Antibody Fv variants against ribonuclease VapC

The target is ribonuclease VapC from Pseudonocardiaceae, a member of a family of toxins from bacterial toxin–antitoxin systems. The site is largely helical and places an acidic stretch beside a hydrophobic patch.

Target sequence: MIESVVDSSAILELFTAAQPSRGLRTRFLASGNAAPALLDAEVAHVLRRMARRGELSEQDAHDTLMDIRDSPISRSPHQPLVPRVWELRGSVTAYDAMYIALAEALDVPLLTCDAKLAGSNGHNAKIELFAQD

Starting Fv: VH: QVQLVQSGAEVKKPGSSVKVSCKASGGTYKVRDIHWVRQAPGQGLEWMGGIMFRILFADYNQRFKGRVTITADESTSTAYMELSSLRSEDTAVYYCARVVYAGNLNGVLLYWGQGTLVTVSS VL: DIVMTQTPLSLSVTPGQPASISCRSSQSLLTITGVNLLHWYLQKPGQSPQLLIYFASTRASGVPDRFSGSGSGTDFTLKISRVEAEDVGVYYCMQDFQLPYTFGQGTKLEIK

Folding the sequences together gives this model.
């Protein structure tokens, strides 16, 4: 049973932080999670940037990406979400709108570590913000 | 030179549980995934499940109907497999095996433990 | 579950002669990126399994070049060009294309 949508910031906190938010970790492991398929491209982009900046090794970045690929996150196709993403274009980026639209469609909260996303308006998703540590 | 060292052989009665350990040692490579495979006497290999150490997430073969629990202790690089409600047909050698990523995309079970014989008899 | 079928189940070979083992899967093991998620293991008497071939055709480190793997999709073959006494054991194909991961029944290789 899917009980939450997770964005890239939440996933990166879980998989790269030395001490991930324990509230987020507990929430993630307790139930099913979903994300738009876009998640994988976003985390790959951030991990590449972190490795180029020396924030983690190339091997760690590769291993982290493979672990995220293999983790228990249900990936949803984008096509059914596109109309709602377009409706939200005045309030949020299309990237954020994919996560928001999925959370609305599934009627579950969106878990994030991004305060800007948590503070967003113009949509009906319930967003839960977790602190990065 | 990575080694996987498993706990010793056990004799168990039907209806009880067994917990087998698998400790990774040697080398500088950090363990990411451990999988469990069993082999009944004179039979082939059967995958039971595996655990991802990064977040301690475990996947299971549904043939065991929730009787198997796989856990790990990151600080000791040790994985555990517990099989409950034991039956005589659970008599087998239980192997742990470590995933190594060959190339960029997919892992393979490269390093195997020595195996642990579990005998279930009255 | 993906069913893996090996033939033959038993093979008796004169030293120096070739051997061939077939593995057939109930569905394609070929990924969209062109990788076959099919692997071959050898279990020598009294030992744990050891990896011989991964991704259908790539030899694992330290495996003699007399071992080769071929095939794609649903049909795969392991060949030994010249069987030696140390090759005795049970050969298994295995898929990790999808859960649960499954093995073939095994092919026992013996020396005549």
């Amino acid at each position: 049973m899917i009980e939450s949508v997770v964005d890239s910031s939440a996933i990166l906190e879980l998989f790269t932080a030395a001490q991930p938010s324990r509230g987020l970790r507990t929430r993630f492991l307790a139930s099913g999670n979903a994300a738009p398929a876009l998640l994988d491209a976003e985390v790959a982009h951030v991990l590449r940037r972190m490795a180029r900046r020396g924030e983690l090794s190339e091997q760690d970045a590769h291993d982290t990406l493979m672990d995220i690929r293999d983790s228990p996150i249900s990936r949803s196709p984008h096509q059914p979400l596109v109309p709602r993403v377009w409706e939200l274009r005045g309030s949020v980026t299309a990237y954020d709108a994919m996560y928001i639209a999925l959370a609305e469609a599934l009627d579950v909260p969106l878990l994030t570590c991004d305060a800007k996303l948590a503070g967003s308006n113009g949509h009906n998703a319930k967003i839960e913000l977790f602190a990065q540590d | 030179q990575v080694q996987l060292v498993q706990s010793g052989a056990e004799v168990k009665k039907p209806g009880s549980s067994v917990k087998v350990s698998c400790k990774a040692s040697g080398g500088t490579y950090k363990v990411r995934d451990i999988h469990w495979v069993r082999q009944a006497p004179g039979q082939g290999l059967e995958w039971m499940g595996g655990i991802m150490f990064r977040i301690l997430f475990a996947d299971y073969n549904q043939r065991f109907k929730g009787r198997v629990t796989i856990t790990a202790d990151e600080s000791t690089s040790t994985a555990y497999m517990e099989l409950s409600s034991l039956r005589s047909e659970d008599t087998a050698v239980y192997y742990c095996a470590r995933v190594v990523y060959a190339g960029n995309l997919n892992g393979v079970l490269l390093y195997w433990g020595q195996g642990t014989l579990v005998t279930v008899s009255s | 579950d993906i069913v893996m079928t090996q033939t033959p189940l038993s093979l008796s070979v004169t030293p120096g002669q070739p051997a061939s083992i077939s593995c057939r899967s109930s569905q394609s093991l070929l990924t969209i990126t062109g990788v076959n998620l099919l692997h071959w293991y050898l279990q020598k008497p009294g030992q744990s399994p050891q990896l011989l071939i991964y991704f259908a055709s790539t030899r694992a480190s330290g495996v003699p070049d007399r071992f080769s793997g071929s095939g794609s999709g649903t049909d795969f073959t392991l060949k030994i060009s010249r069987v030696e006494a140390e090759d005795v054991g049970v050969y298994y194909c295995m898929q990790d294309f999808q859960l649960p991961y499954t093995f073939g029944q095994g092919t026992k290789l013996e020396i005549k």

Numbering is sequential along each chain. Binder residues are marked VH or VL, and unmarked residues belong to the target. All structures and outcomes are computed, and none is confirmed by experiment. The starting design, which contacts the target through its VH loops, is the first reference.

(1) Tyrosine in place of VH Arg54 severely compromises predicted affinity for the target. In the reference, this CDR-H2 arginine forms a salt bridge with Asp67, hydrogen-bonds to the Phe15 backbone and lies against Phe15 and Thr64. The mutant cannot be placed reliably, which suggests that a neutral ring is a poor substitute for a flexible, charged hydrogen-bond donor.

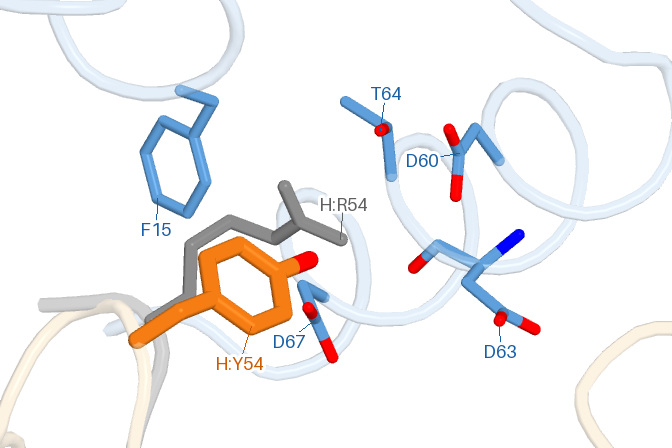
Tyrosine (orange) in place of VH Arg54 (gray), overlaid on the reference pose, with target residues including Phe15, Thr64 and Asp67 in blue. Here and below, any dashes link polar atoms that lie close in one sampled model; the text follows the consensus of the predictions, so the two can differ.

(2) With glutamate in place of VH Leu56 and leucine in place of VH Tyr101, the modelled complex is far less stable. VH Leu56 in CDR-H2 only grazes Arg25, whereas VH Tyr101 in CDR-H3 hydrogen-bonds to Asp70, which a leucine side chain cannot do. That loss may explain why no dependable pose emerges, although the effects of the two mutations cannot be separated.

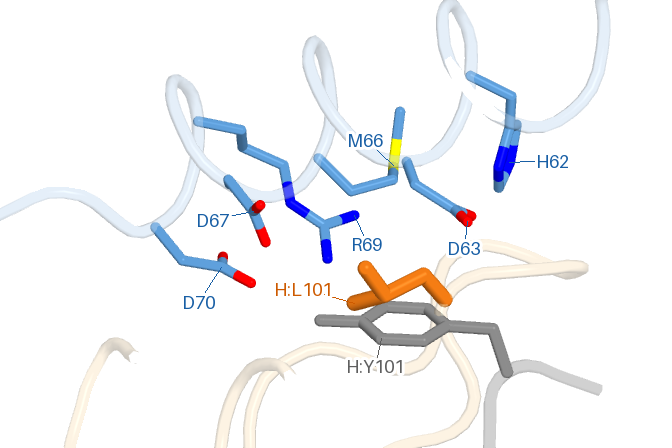
Leucine in place of VH Tyr101, with target Asp63, Met66, Asp67 and Asp70.

(3) Relative to the reference, the mutant with arginine in place of VH Met52 is predicted to bind far worse. The CDR-H2 methionine rests against Asp67, Asp70 and Ser71. A positive charge might seem suited to these neighbors, yet the mutant's placement is uncertain, so fit may matter more here than charge.

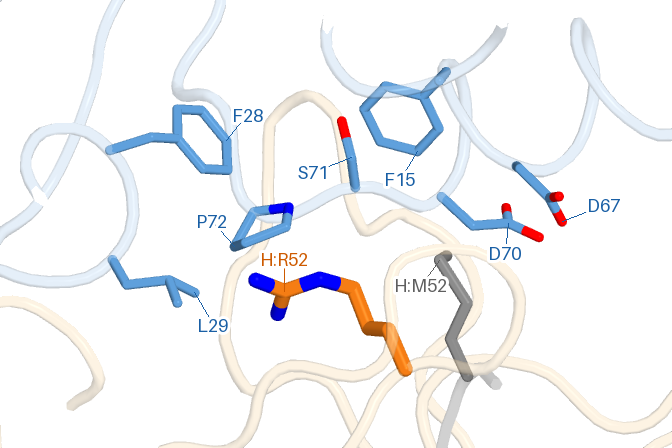
Arginine in place of VH Met52, with target Phe15, Asp67, Asp70 and Ser71.

(4) Leucine in place of VH Arg32 sharply lowers computed affinity. This CDR-H1 arginine forms salt bridges with Asp63 and Asp67 and hydrogen-bonds to the Asp63 backbone. Leucine offers the acidic helix neither a charge nor a side-chain donor, which probably explains the lack of a well-defined complex.

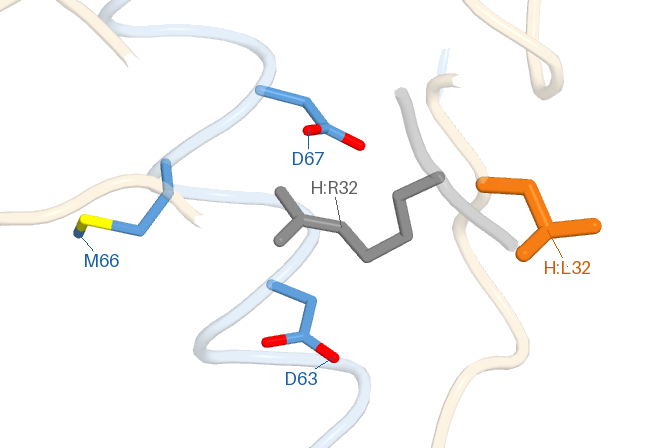
Leucine in place of VH Arg32, with target Asp63, Met66 and Asp67.

(5) With phenylalanine in place of VH Arg32, the predicted complex is again far less stable. The ring cannot reproduce the salt bridges to Asp63 and Asp67, and no reliable pose results. Since aliphatic and aromatic replacements fare alike, hydrophobic bulk appears unable to stand in for arginine's polar contacts.

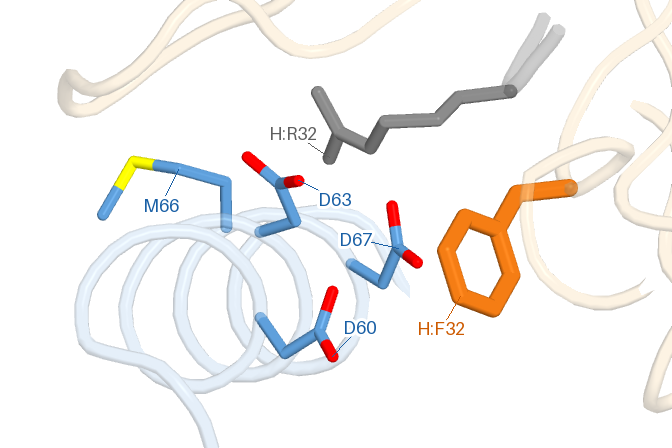
Phenylalanine in place of VH Arg32, with target Asp60, Asp63, Met66 and Asp67.

(6) Compared with the reference, the mutant with tyrosine in place of VH Phe57 is expected to bind better. The CDR-H2 ring keeps its contact with Pro72 and now also reaches Leu29. The hydroxyl lengthens the side chain while preserving its aromatic face, which plausibly covers more of the hydrophobic patch. This mutant becomes the reference.

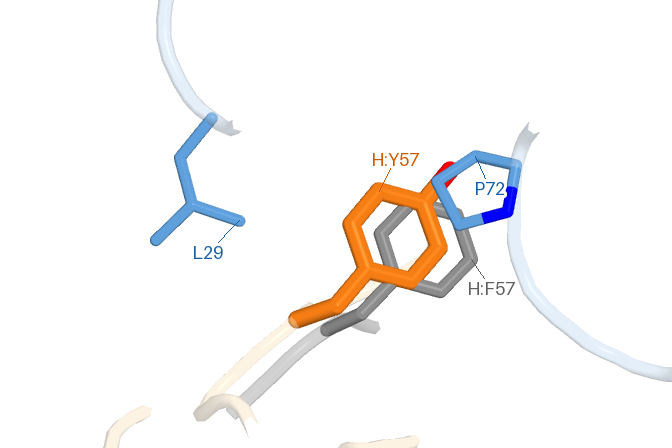
Tyrosine in place of VH Phe57, with target Leu29 and Pro72.

(7) Glutamine in place of VH Tyr29, together with glutamate in place of VH Ile55, greatly compromises predicted affinity. In the reference, the CDR-H1 tyrosine touches and hydrogen-bonds to Gln59, and the CDR-H2 isoleucine nestles against Phe15 and Phe28. The mutant has no trustworthy pose. Burying a carboxylate against these rings is probably costly, though removing the tyrosine may also contribute.

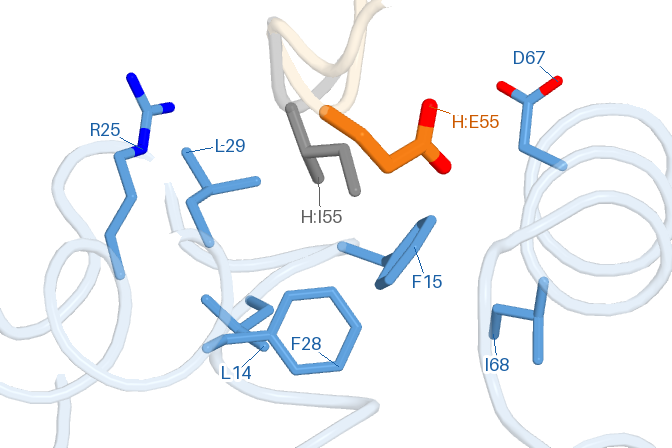
Glutamate in place of VH Ile55, overlaid on the reference pose, with target Leu14, Phe15 and Phe28.

(8) With glycine in place of VH Leu105 and lysine in place of VH Gly107, the modelled complex is more stable. Previously these CDR-H3 positions offer only a glancing contact from the leucine to Arg69. Now the VH Gly105 backbone hydrogen-bonds to Arg69, and VH Lys107 forms a salt bridge with Asp70. Elsewhere, VH Lys30 and VH Arg32 gain salt bridges with Asp60, while some contacts lapse, including that of VH Met52 with Ser71. Better charge pairing is a likely cause, but neither mutation is tested alone. Both are carried forward.

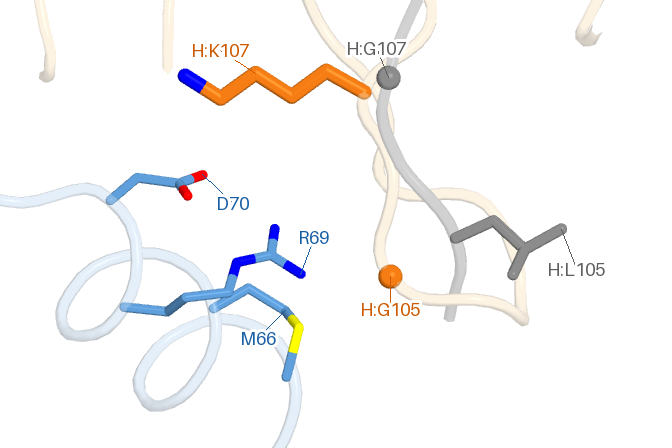
Glycine in place of VH Leu105 and lysine in place of VH Gly107, with target Met66, Arg69 and Asp70.

(9) Relative to the new reference, the mutant with glutamate in place of VH Ile55 and methionine in place of VH Leu56 is predicted to bind far worse. The isoleucine sits among Leu14, Phe15 and Phe28, while the leucine merely brushes Arg25 and Leu29. As with mutant 7, no credible pose is found. The shared glutamate is the likeliest cause, although it is never tested by itself.

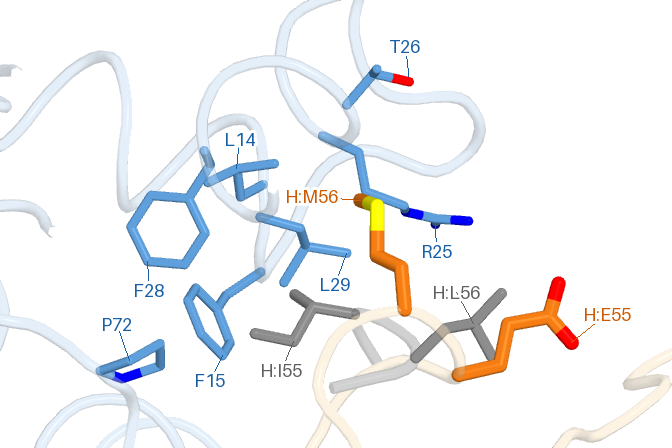
Glutamate in place of VH Ile55 and methionine in place of VH Leu56, overlaid on the reference pose, with target Leu14, Phe15, Arg25, Phe28 and Leu29.

(10) Glutamine in place of VH Asp33, together with proline in place of VH Gly103, greatly boosts predicted affinity. The CDR-H1 aspartate holds a negative charge near Asp67, whereas the neutral glutamine hydrogen-bonds to Asp70. In CDR-H3, the glycine has no persistent contact, but the proline backbone hydrogen-bonds to His62. VH Met52 also regains Ser71 and VH Tyr101 settles against Asp67, though VH Lys107 now lies near the like-charged Arg69. Relief of acidic repulsion and a stiffer loop may both contribute. Both mutations enter the reference.

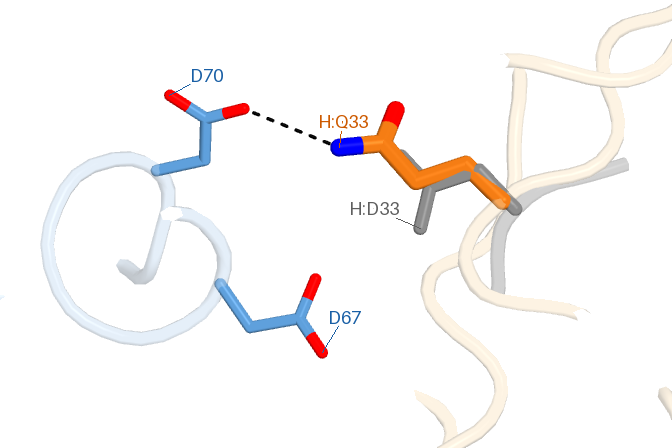
Glutamine in place of VH Asp33, with target Asp67 and Asp70.

(11) With lysine in place of VH Tyr101, the computed complex is far less stable. In the current reference, the tyrosine lies across Asp63, Met66 and Asp67 and hydrogen-bonds to Asp67. Lysine instead hydrogen-bonds to Gln59 and touches His62, while VH Lys30 and VH Arg32 lose their salt bridges with Asp60. Taken with mutant 2, this suggests that the position favors a polar-tipped ring over charge or hydrophobicity alone.

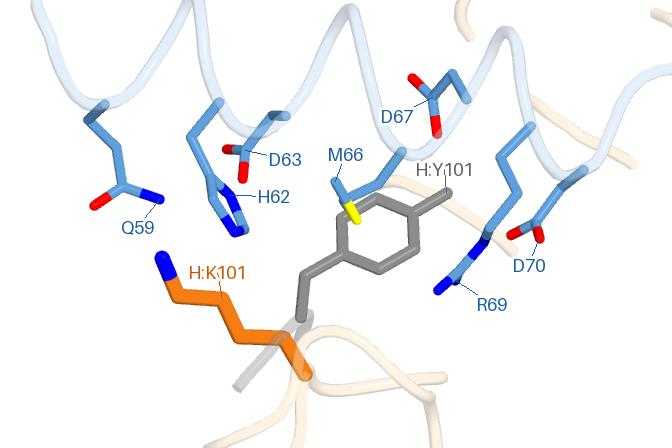
Lysine in place of VH Tyr101, with target Gln59, His62, Asp63, Met66 and Asp67.

(12) Against the reference, the mutant with tyrosine in place of both VH Arg54 and VH Ile55 is expected to bind far worse. VH Tyr54 still touches Phe15 but lacks the arginine's hydrogen bonds to the backbone of Leu14, Phe15 and Ala17. VH Tyr55 keeps Phe15 and Phe28 and trades Leu14 for Ser71 and Pro72, while VH Met52 loses Phe15 and Ser71. The missing hydrogen bonds offer an explanation consistent with mutant 1, and crowding by the second ring may add to the cost.

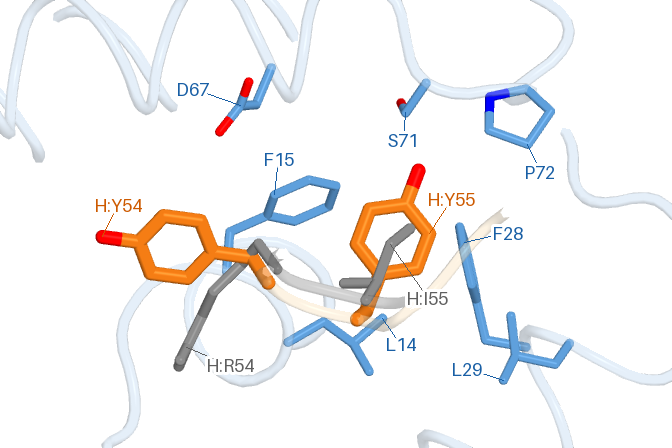
Tyrosines in place of VH Arg54 and VH Ile55, with target Leu14, Phe15, Phe28, Ser71 and Pro72.

(13) Arginine in place of VH Gln33, together with tryptophan in place of VH Met52, compromises modelled affinity. The arginine exchanges a hydrogen bond to Asp70 for a salt bridge. The tryptophan retains Asp67, Asp70 and Ser71 but lacks the methionine's contact with Phe15. VH Ile55 also loses Phe28, and VH Lys30 loses Asp60, so the larger side chains may disturb more than the new ion pair repays.

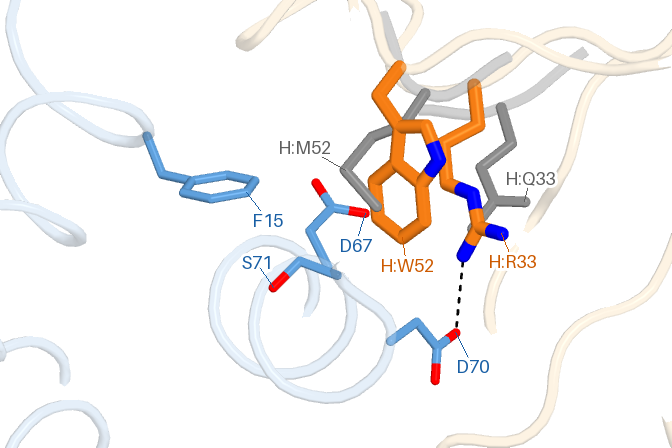
Arginine in place of VH Gln33 and tryptophan in place of VH Met52, with target Phe15, Asp67, Asp70 and Ser71.

(14) With tryptophan in place of VH Leu56 and aspartate in place of VH Asn106, the predicted complex is less stable. Tryptophan makes fuller contact with Arg25, but neighboring VH Tyr57 loses Leu29. The CDR-H3 aspartate, like the asparagine, only skims Arg69. Either the lost packing or an added negative charge near an acidic surface could be responsible.

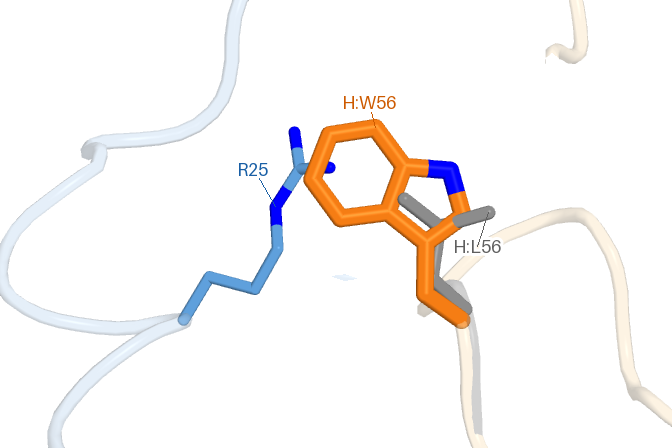
Tryptophan in place of VH Leu56, with target Arg25.

The best design overall is mutant 10, which is predicted to bind far better than the start. It carries VH Gln33, VH Tyr57, VH Pro103, VH Gly105 and VH Lys107, with VL unchanged.

Final Fv: VH: QVQLVQSGAEVKKPGSSVKVSCKASGGTYKVRQIHWVRQAPGQGLEWMGGIMFRILYADYNQRFKGRVTITADESTSTAYMELSSLRSEDTAVYYCARVVYAPNGNKVLLYWGQGTLVTVSS VL: DIVMTQTPLSLSVTPGQPASISCRSSQSLLTITGVNLLHWYLQKPGQSPQLLIYFASTRASGVPDRFSGSGSGTDFTLKISRVEAEDVGVYYCMQDFQLPYTFGQGTKLEIK

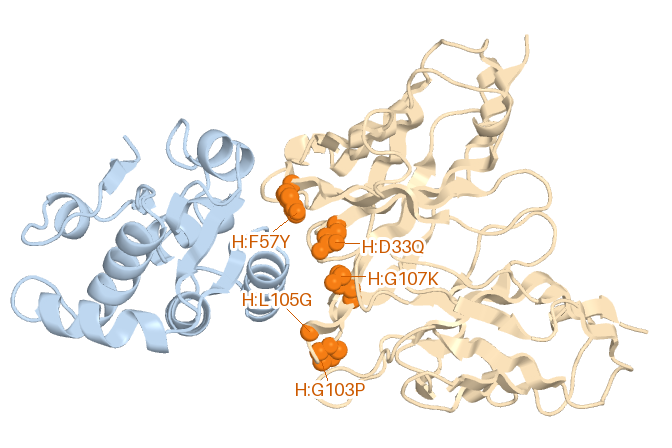
The final complex, with the target in pale blue, the binder in pale orange and side chains that differ from the start as orange spheres.

Along the acidic helix, the predictions favor positive or neutral polar side chains: VH Arg32 against Asp60, Asp63 and Asp67, VH Lys30 against Asp60, and VH Gln33 and VH Lys107 against Asp70. VH Tyr101 supplies a hydrogen-bonding ring, and VH Pro103 and VH Gly105 present backbone to His62 and Arg69, although these two are only assessed in paired mutations. At and around the hydrophobic patch, the predictions favor medium-sized nonpolar side chains at VH Met52 and VH Ile55, VH Tyr57 against Leu29 and Pro72, and VH Arg54 as a donor to the target backbone around Phe15.

The predictions disfavor replacing VH Arg32, VH Arg54 or VH Tyr101 with the residues tried. On evidence from paired mutations, they also argue against acids at VH positions 33 and 55 and bulky rings at VH positions 52, 55 and 56. Positive charge appears to help only where it fits, since arginine at VH position 52 and lysine at VH position 101 each greatly weaken predicted binding.